# Designing a minibinder against a PemK/MazF family toxin

The target is a type II toxin-antitoxin system PemK/MazF family toxin from Bacillota.

Target sequence: MPSQTYQSNRDFFDNRSFSFGQVWKLDDSEIVIPQTDHLQTRIIHEERWVVVISNNSENYHPLCPIVTVSPLSTRVDLKKMYDLELDKANDNVKENCLLQLKLAQPILKKELYDLKGEISDDKKVELQVLLESFFGLFDEEESC

Starting binder sequence: MSLKEQLEEAERELERARQNFRRVMAEAEAAGGKDAERDARLIRRATRRYRRAALQVLRVEMRM

In silico complex, binder last:
Amino acid sequence: MPSQTYQSNRDFFDNRSFSFGQVWKLDDSEIVIPQTDHLQTRIIHEERWVVVISNNSENYHPLCPIVTVSPLSTRVDLKKMYDLELDKANDNVKENCLLQLKLAQPILKKELYDLKGEISDDKKVELQVLLESFFGLFDEEESC
Amino acid sequence: MSLKEQLEEAERELERARQNFRRVMAEAEAAGGKDAERDARLIRRATRRYRRAALQVLRVEMRM
């Protein structure tokens, strides 16, 4: 008989190093894709590659159990606004793919495994621009 | 100019700004900190151009 599990932040402690732009894997069942999940048309794979997009002050905190991630998709032919192209040569990804920023979601740090590295410095710059734009944080006067 | 042509021009500038940023970062690394203040100025300028180019692509895409 399983015993009752108590709830505390200690149960989610993780002292591994998480940082912005890191590429990790997790079980694909942990990722929510609202439209295809709702329609029950999604094929769940064994794994999904993701990129950490949360702020490092949260990422580094060992008692914060969550990072925010965006999943990767190899369907580069389906690129939408706010998708960021990543390439195998520079970004520590398995294949050329899209970082799907609009699918940004919280994931427990403990669910991440197999750190692959970080996206390149140039892609971090582009990702930051996408984040600012997606959340409406850019200053229109800077376009001058 | 059409929105398609505007997007193509914005994408060309984005690629130029990305390559310039990569070059400036690589030159700063190769310099090993010999003139860190100059490297920082060049990196800031390359970053500003790159950010502006990336944002311009998004702005044109929003109009399509």

All structures and binding changes here are computational predictions, not measurements.

## 1. Methionine in place of Arg51

Judged against the baseline, initially the starting binder, methionine in place of Arg51 greatly diminishes predicted binding. Arg51, on the binder's second helix, rests against target Val129 and forms a salt bridge with target Glu132. Methionine offers a greasy chain but no charge, which may explain the loss, although the variant cannot be reliably placed on the target.

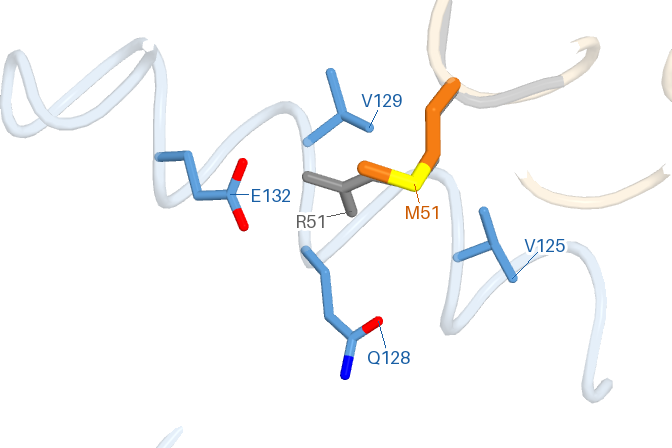
Methionine (orange) in place of Arg51 (gray), overlaid on the baseline pose, with target Val125, Gln128, Val129 and Glu132 in blue. Here and below, any dashes link polar atoms that lie close in one sampled model; only those that persist from model to model count as bonds in the text.

## 2. Lysine in place of Arg52

With lysine in place of Arg52, predicted binding is essentially unaffected. This second-helix arginine only grazes target Glu142, and lysine keeps the charge without finding a lasting partner. Little seems to be at stake here, and Arg52 stays.

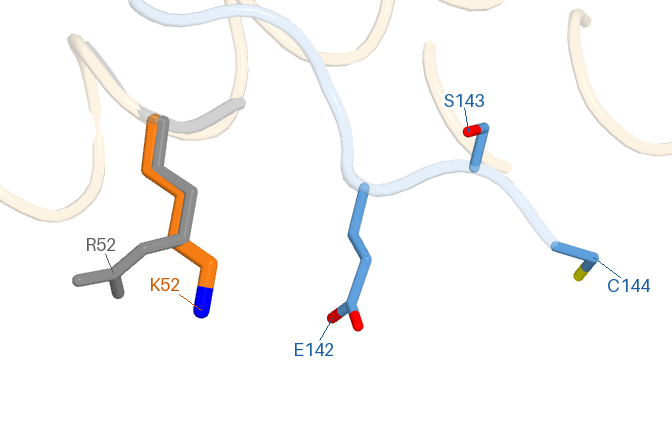
Lysine in place of Arg52, with target Glu142, Ser143 and Cys144.

## 3. Replacements at Leu14, Arg51 and Arg52

For tyrosines in place of Leu14 and Arg51, plus alanine in place of Arg52, the prediction is much weaker binding than the baseline's. Binder Leu14 and Arg52 merely brush target Glu126 and Glu142, respectively. Removing Arg51's salt bridge is therefore the likeliest cause, but the replacements come together and the resulting pose is uncertain.

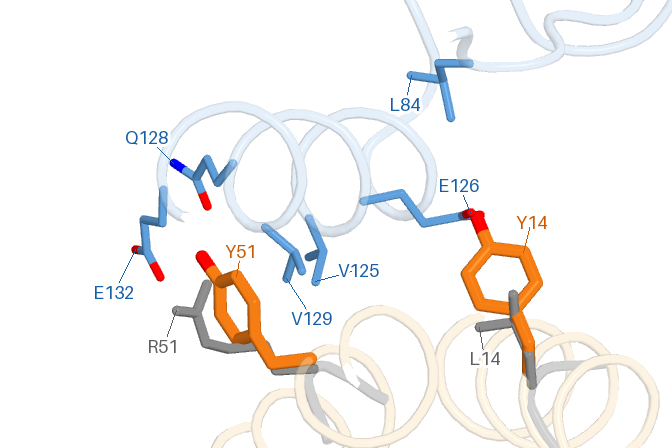
Tyrosines in place of Arg51 and Leu14, overlaid on the baseline pose, with target Leu84, Val125, Glu126, Gln128, Val129 and Glu132.

## 4. Glutamate in place of Arg59

For the binder carrying glutamate in place of Arg59, modelled association is on par with the baseline. Arg59, late in the second helix, lies against target Ser143, whereas glutamate makes no persistent contact. Tolerating a charge reversal suggests a peripheral position. The baseline stands.

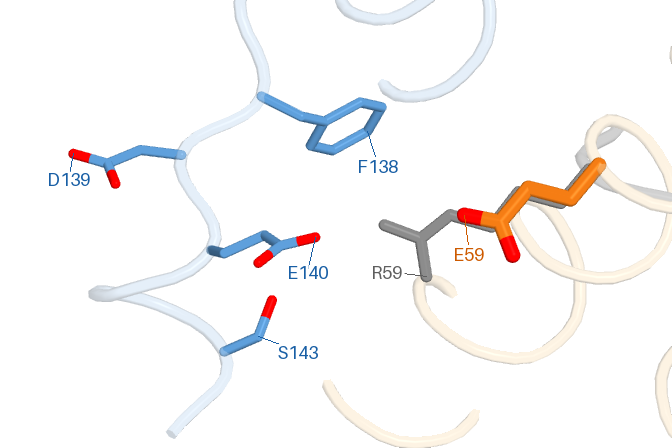
Glutamate in place of Arg59, with target Phe138, Asp139, Glu140 and Ser143.

## 5. Lysine in place of Met25

Modelling lysine in place of Met25 suggests better binding. Met25, on the first helix, sits against target Asp121 but cannot complement its negative charge. Lysine's long chain preserves that packing while its amino group adds a salt bridge, the probable source of the gain. Lys25 joins the baseline.

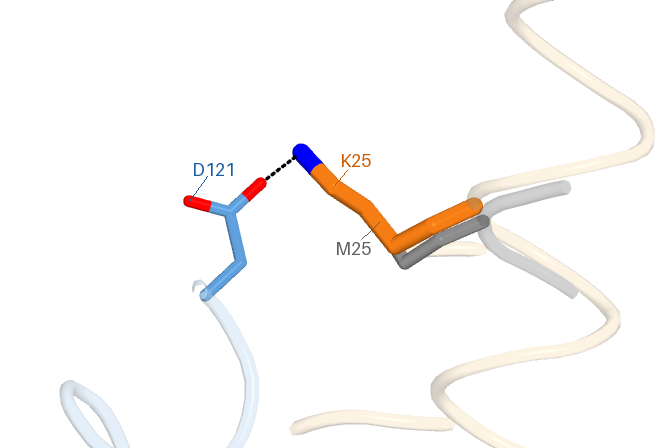
Lysine in place of Met25, with target Asp121.

## 6. Leucine in place of Lys25

For the variant with leucine in place of Lys25, we'd expect weaker binding than the baseline's. Leucine still meets target Asp121, but the salt bridge disappears. Since lysine outperforms both leucine and methionine, charge appears to matter here beyond simple packing.

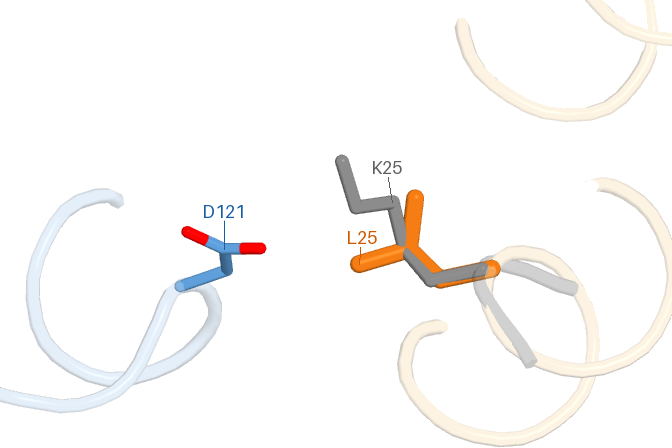
Leucine in place of Lys25, with target Asp121.

## 7. Replacements at Lys25, Leu55 and Arg59

Compared with the baseline, tyrosines in place of Lys25 and Leu55, with glutamine in place of Arg59, sharply reduce predicted binding. Beforehand, Lys25 pairs with target Asp121, Leu55 leans on target Phe138, and Arg59 skims target Glu142. Lost charge and added bulk could both contribute, but no dependable pose emerges to distinguish them.

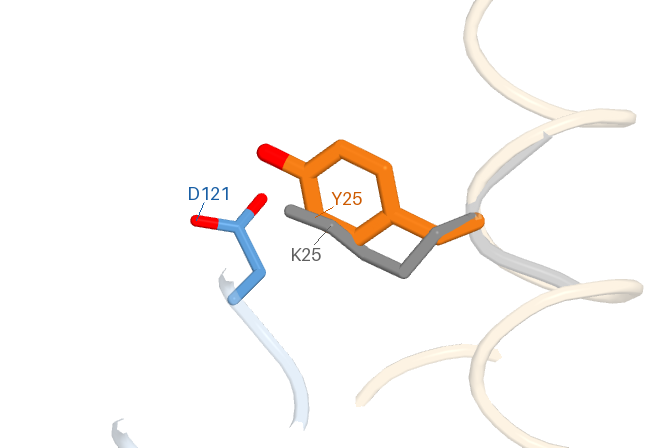
Tyrosine in place of Lys25, overlaid on the baseline pose, with target Asp121.

## 8. Valine in place of Ala54

As for valine in place of Ala54, computed binding is about the same. Ala54, on the second helix, touches target Val129. Valine also reaches target Glu126, and binder Leu55 gains contact with target Val129. The contacts do not explain why this extra packing brings no benefit, and valine is not carried forward.

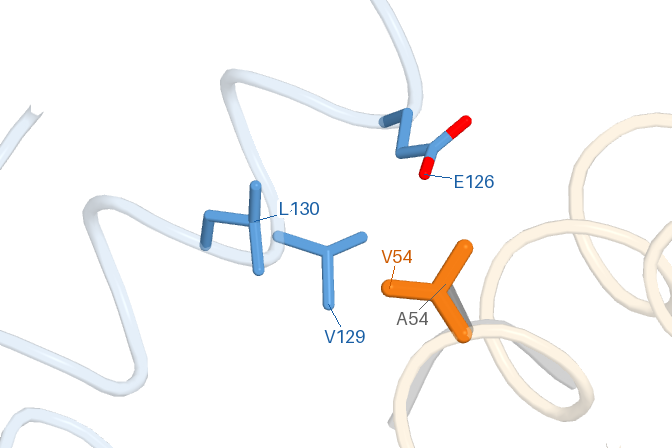
Valine in place of Ala54, with target Glu126, Val129 and Leu130.

## 9. Glycine in place of Arg51

For glycine in place of Arg51, the prediction is greatly weakened binding. The salt bridge to target Glu132 vanishes, leaving only faint contact with target Val125 and Val129. Elsewhere, binder Arg18 and Met62 lose their packing against target Asp122 and Met81, respectively. Glycine may loosen the helix, but every variant lacking this arginine fares badly, pointing to the side chain itself.

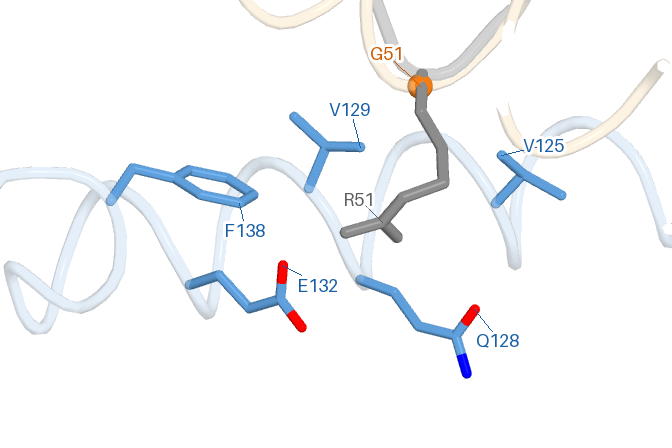
Glycine in place of Arg51, with target Val125, Gln128, Val129, Glu132 and Phe138.

## 10. Aspartate in place of Tyr50

For the binder carrying aspartate in place of Tyr50, modelled association is strongly disfavored relative to the baseline. Tyr50, on the second helix, nestles against target Asp122, Val125 and Glu126, hydrogen bonding to Glu126 and the Asp122 backbone. The variant has no trustworthy pose, plausibly because a short, negative side chain fills less space and repels these acidic neighbors.

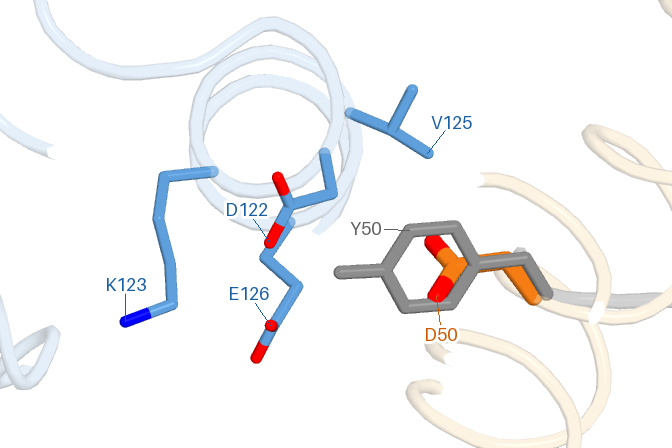
Aspartate in place of Tyr50, overlaid on the baseline pose, with target Asp122, Lys123, Val125 and Glu126.

## 11. Tyrosine in place of Arg18

Modelling tyrosine in place of Arg18 suggests far poorer binding. From the first helix, Arg18 contacts target Asp122 and forms a salt bridge with target Glu126. A neutral, rigid ring cannot reproduce that pairing, a likely reason for the loss, though the variant's placement is unresolved.

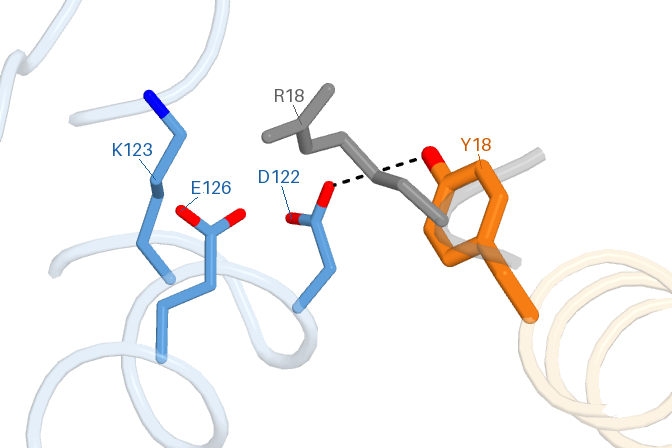
Tyrosine in place of Arg18, with target Asp122, Lys123 and Glu126.

## 12. Threonine in place of Ala54

For the variant with threonine in place of Ala54, we'd expect stronger binding than the baseline's. Threonine keeps alanine's contact with target Val129 and adds target Glu126. The similarly shaped valine reaches the same residues without benefit, so packing alone is not the explanation. Threonine's hydroxyl may better suit the nearby acid, although no hydrogen bond is seen. Thr54 joins the baseline.

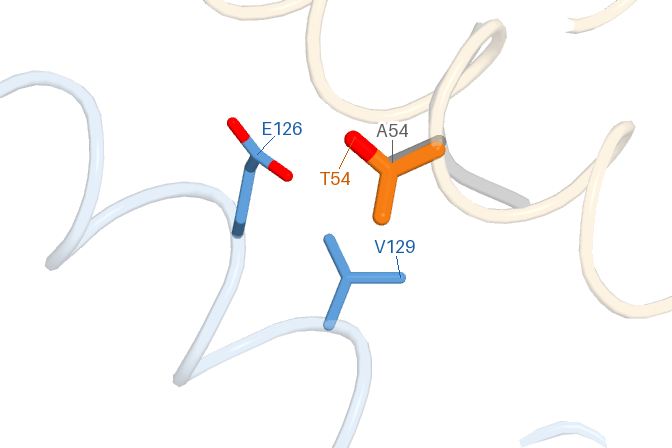
Threonine in place of Ala54, with target Glu126 and Val129.

## 13. Replacements at Tyr50, Arg52 and Arg59

Judged against the baseline, lysine in place of Tyr50, methionine in place of Arg52 and histidine in place of Arg59 greatly diminish predicted binding. In this baseline, Arg52 has no stable partner, while Arg59 forms a salt bridge with target Glu141. Losing Tyr50's packing seems the main suspect, given the earlier tolerance at position 59, but the bound arrangement is uncertain and no replacement is isolated.

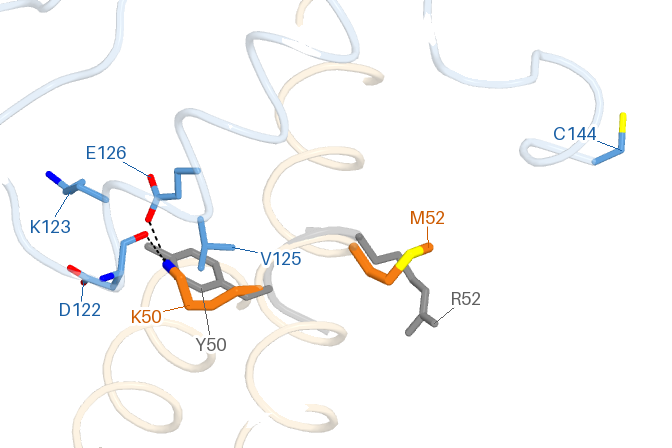
Lysine in place of Tyr50 and methionine in place of Arg52, with target Asp122, Lys123, Val125, Glu126 and Cys144.

## 14. Replacements at Leu14, Arg22 and Leu55

With histidine in place of Leu14, alanine in place of Arg22 and valine in place of Leu55, predicted binding suffers badly. His14, like leucine, only grazes target Glu126, while Val55 retains target Phe138 and adds target Val129. Ala22 gives up arginine's packing and salt bridge with target Asp122.

Binder Arg18 also loses its hold on target Asp122 and Glu126, and binder Leu58 shifts from target Tyr82 to Phe138. Weaker charge pairing along the first helix is a plausible cause, though no single replacement can be blamed.

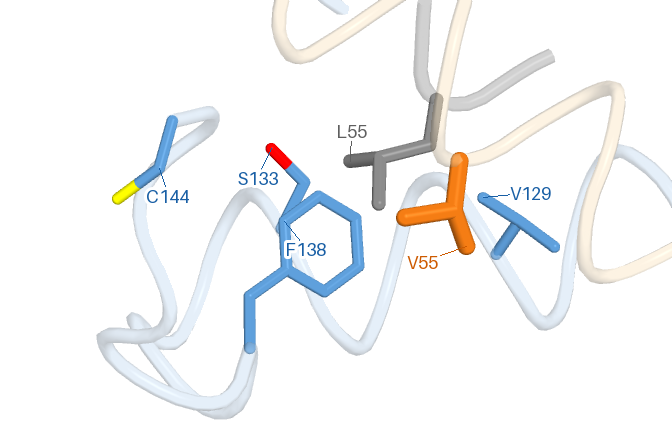
Valine in place of Leu55, with target Val129, Ser133, Phe138 and Cys144.

## 15. Glycine in place of Met62

For glycine in place of Met62, the prediction is roughly unchanged binding. Met62, near the end of the second helix, rests on target Met81, which glycine scarcely reaches. Binder Leu58 picks up that contact and may compensate. The baseline keeps Met62.

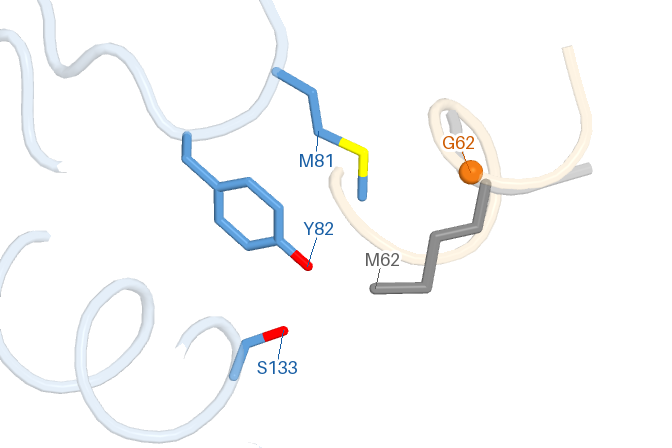
Glycine in place of Met62, with target Met81, Tyr82 and Ser133.

## 16. Replacements at Val24, Asp39 and Tyr50

For the binder carrying alanine in place of Val24, asparagine in place of Asp39 and leucine in place of Tyr50, modelled association is favored over the baseline. Positions 24 and 39 make no sustained target contact before or after. Leu50 preserves the packing against target Asp122, Val125 and Glu126 without tyrosine's hydrogen bonds, while binder Arg18 loses contact with target Asp122.

Those hydrogen bonds thus appear dispensable in this setting. The gain could come from leucine's fit or from indirect effects of the other replacements, and all three enter the baseline.

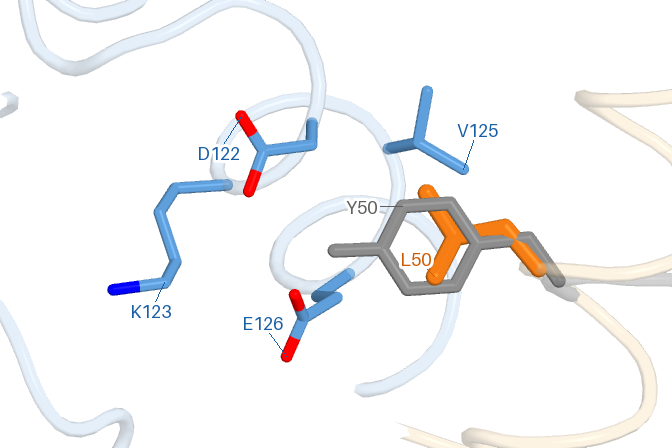
Leucine in place of Tyr50, with target Asp122, Lys123, Val125 and Glu126.

## 17. Phenylalanine in place of Thr47

Modelling phenylalanine in place of Thr47 suggests poorer binding. At this second-helix position, both side chains lie against target Val125, so the large ring gains no new partner. The contacts alone do not account for the decline.

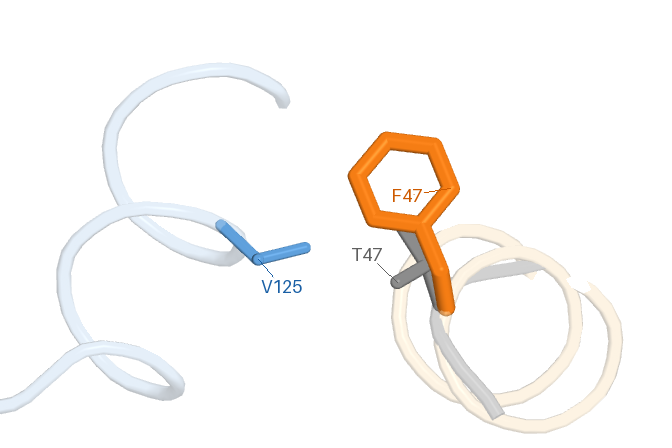
Phenylalanine in place of Thr47, with target Val125.

## 18. Isoleucine in place of Thr47

For the variant with isoleucine in place of Thr47, we'd expect weaker binding than the baseline's. Contact with target Val125 becomes marginal, and binder Phe21 and Arg22 lose their packing against target Val125 and Asp122, respectively. Together with the phenylalanine result, this suggests that larger hydrophobic side chains suit the position less well than small, polar threonine.

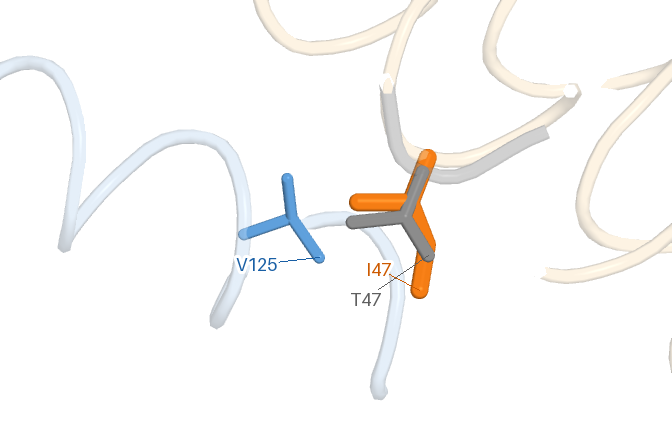
Isoleucine in place of Thr47, with target Val125.

## 19. Glutamine in place of Glu61

Compared with the baseline, glutamine in place of Glu61 brings no clear change in predicted binding. Near the binder's C-terminus, Glu61 forms a salt bridge with target Lys79, whereas neutral glutamine settles against target Met81. The exchange may be even, or neither contact may matter much. Glu61 stays.

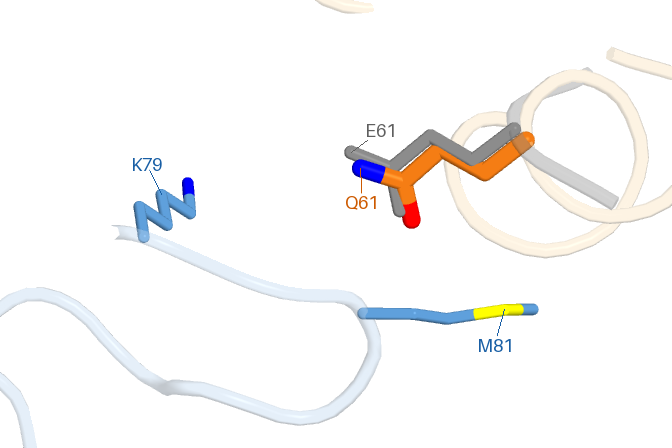
Glutamine in place of Glu61, with target Lys79 and Met81.

## The final design and what the target wants

The best design is variant 16, which differs from the start by Ala24, Lys25, Asn39, Leu50 and Thr54. Its interface is confidently modelled, and its predicted binding is far better than the starting binder's.

Final binder sequence: MSLKEQLEEAERELERARQNFRRAKAEAEAAGGKDAERNARLIRRATRRLRRATLQVLRVEMRM

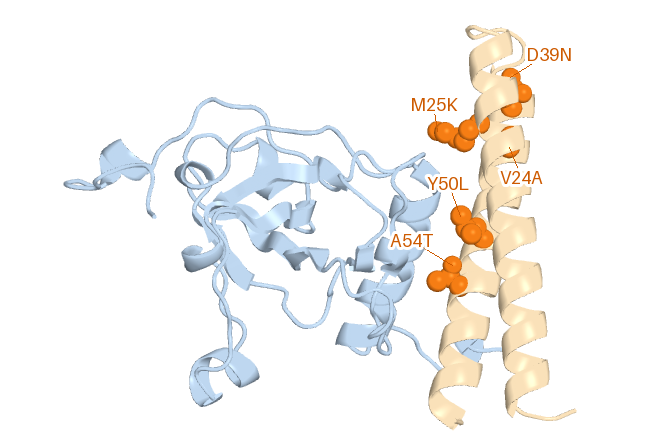
The whole final complex, with the target pale blue, the binder pale orange and the side chains that differ from the start as orange spheres.

The predictions favor long, positive side chains facing the acids of the target's helix. Binder Arg18, Arg22, Lys25 and Arg51 pair with target Glu126, Asp122, Asp121 and Glu132, respectively. Single replacements support positions 18, 25 and 51, while Arg22 is tested only in combination.

Alongside these charges, the favored design covers target Val125 and Val129 with hydrophobic Phe21, Leu50 and Leu55, and with compact, polar threonines at 47 and 54. Binder Leu55 and Leu58 extend the packing to target Phe138, Tyr82 and Leu130, although Phe21 and Leu58 are never varied. Binder positions 52, 59, 61 and 62 tolerate the single replacements tried.

The predictions argue against removing the positive charges that face the helix, putting aspartate or possibly lysine at position 50, and placing larger hydrophobic residues at 47. They favor matching each side chain's charge, size and polarity to its neighbors over simply adding contacts.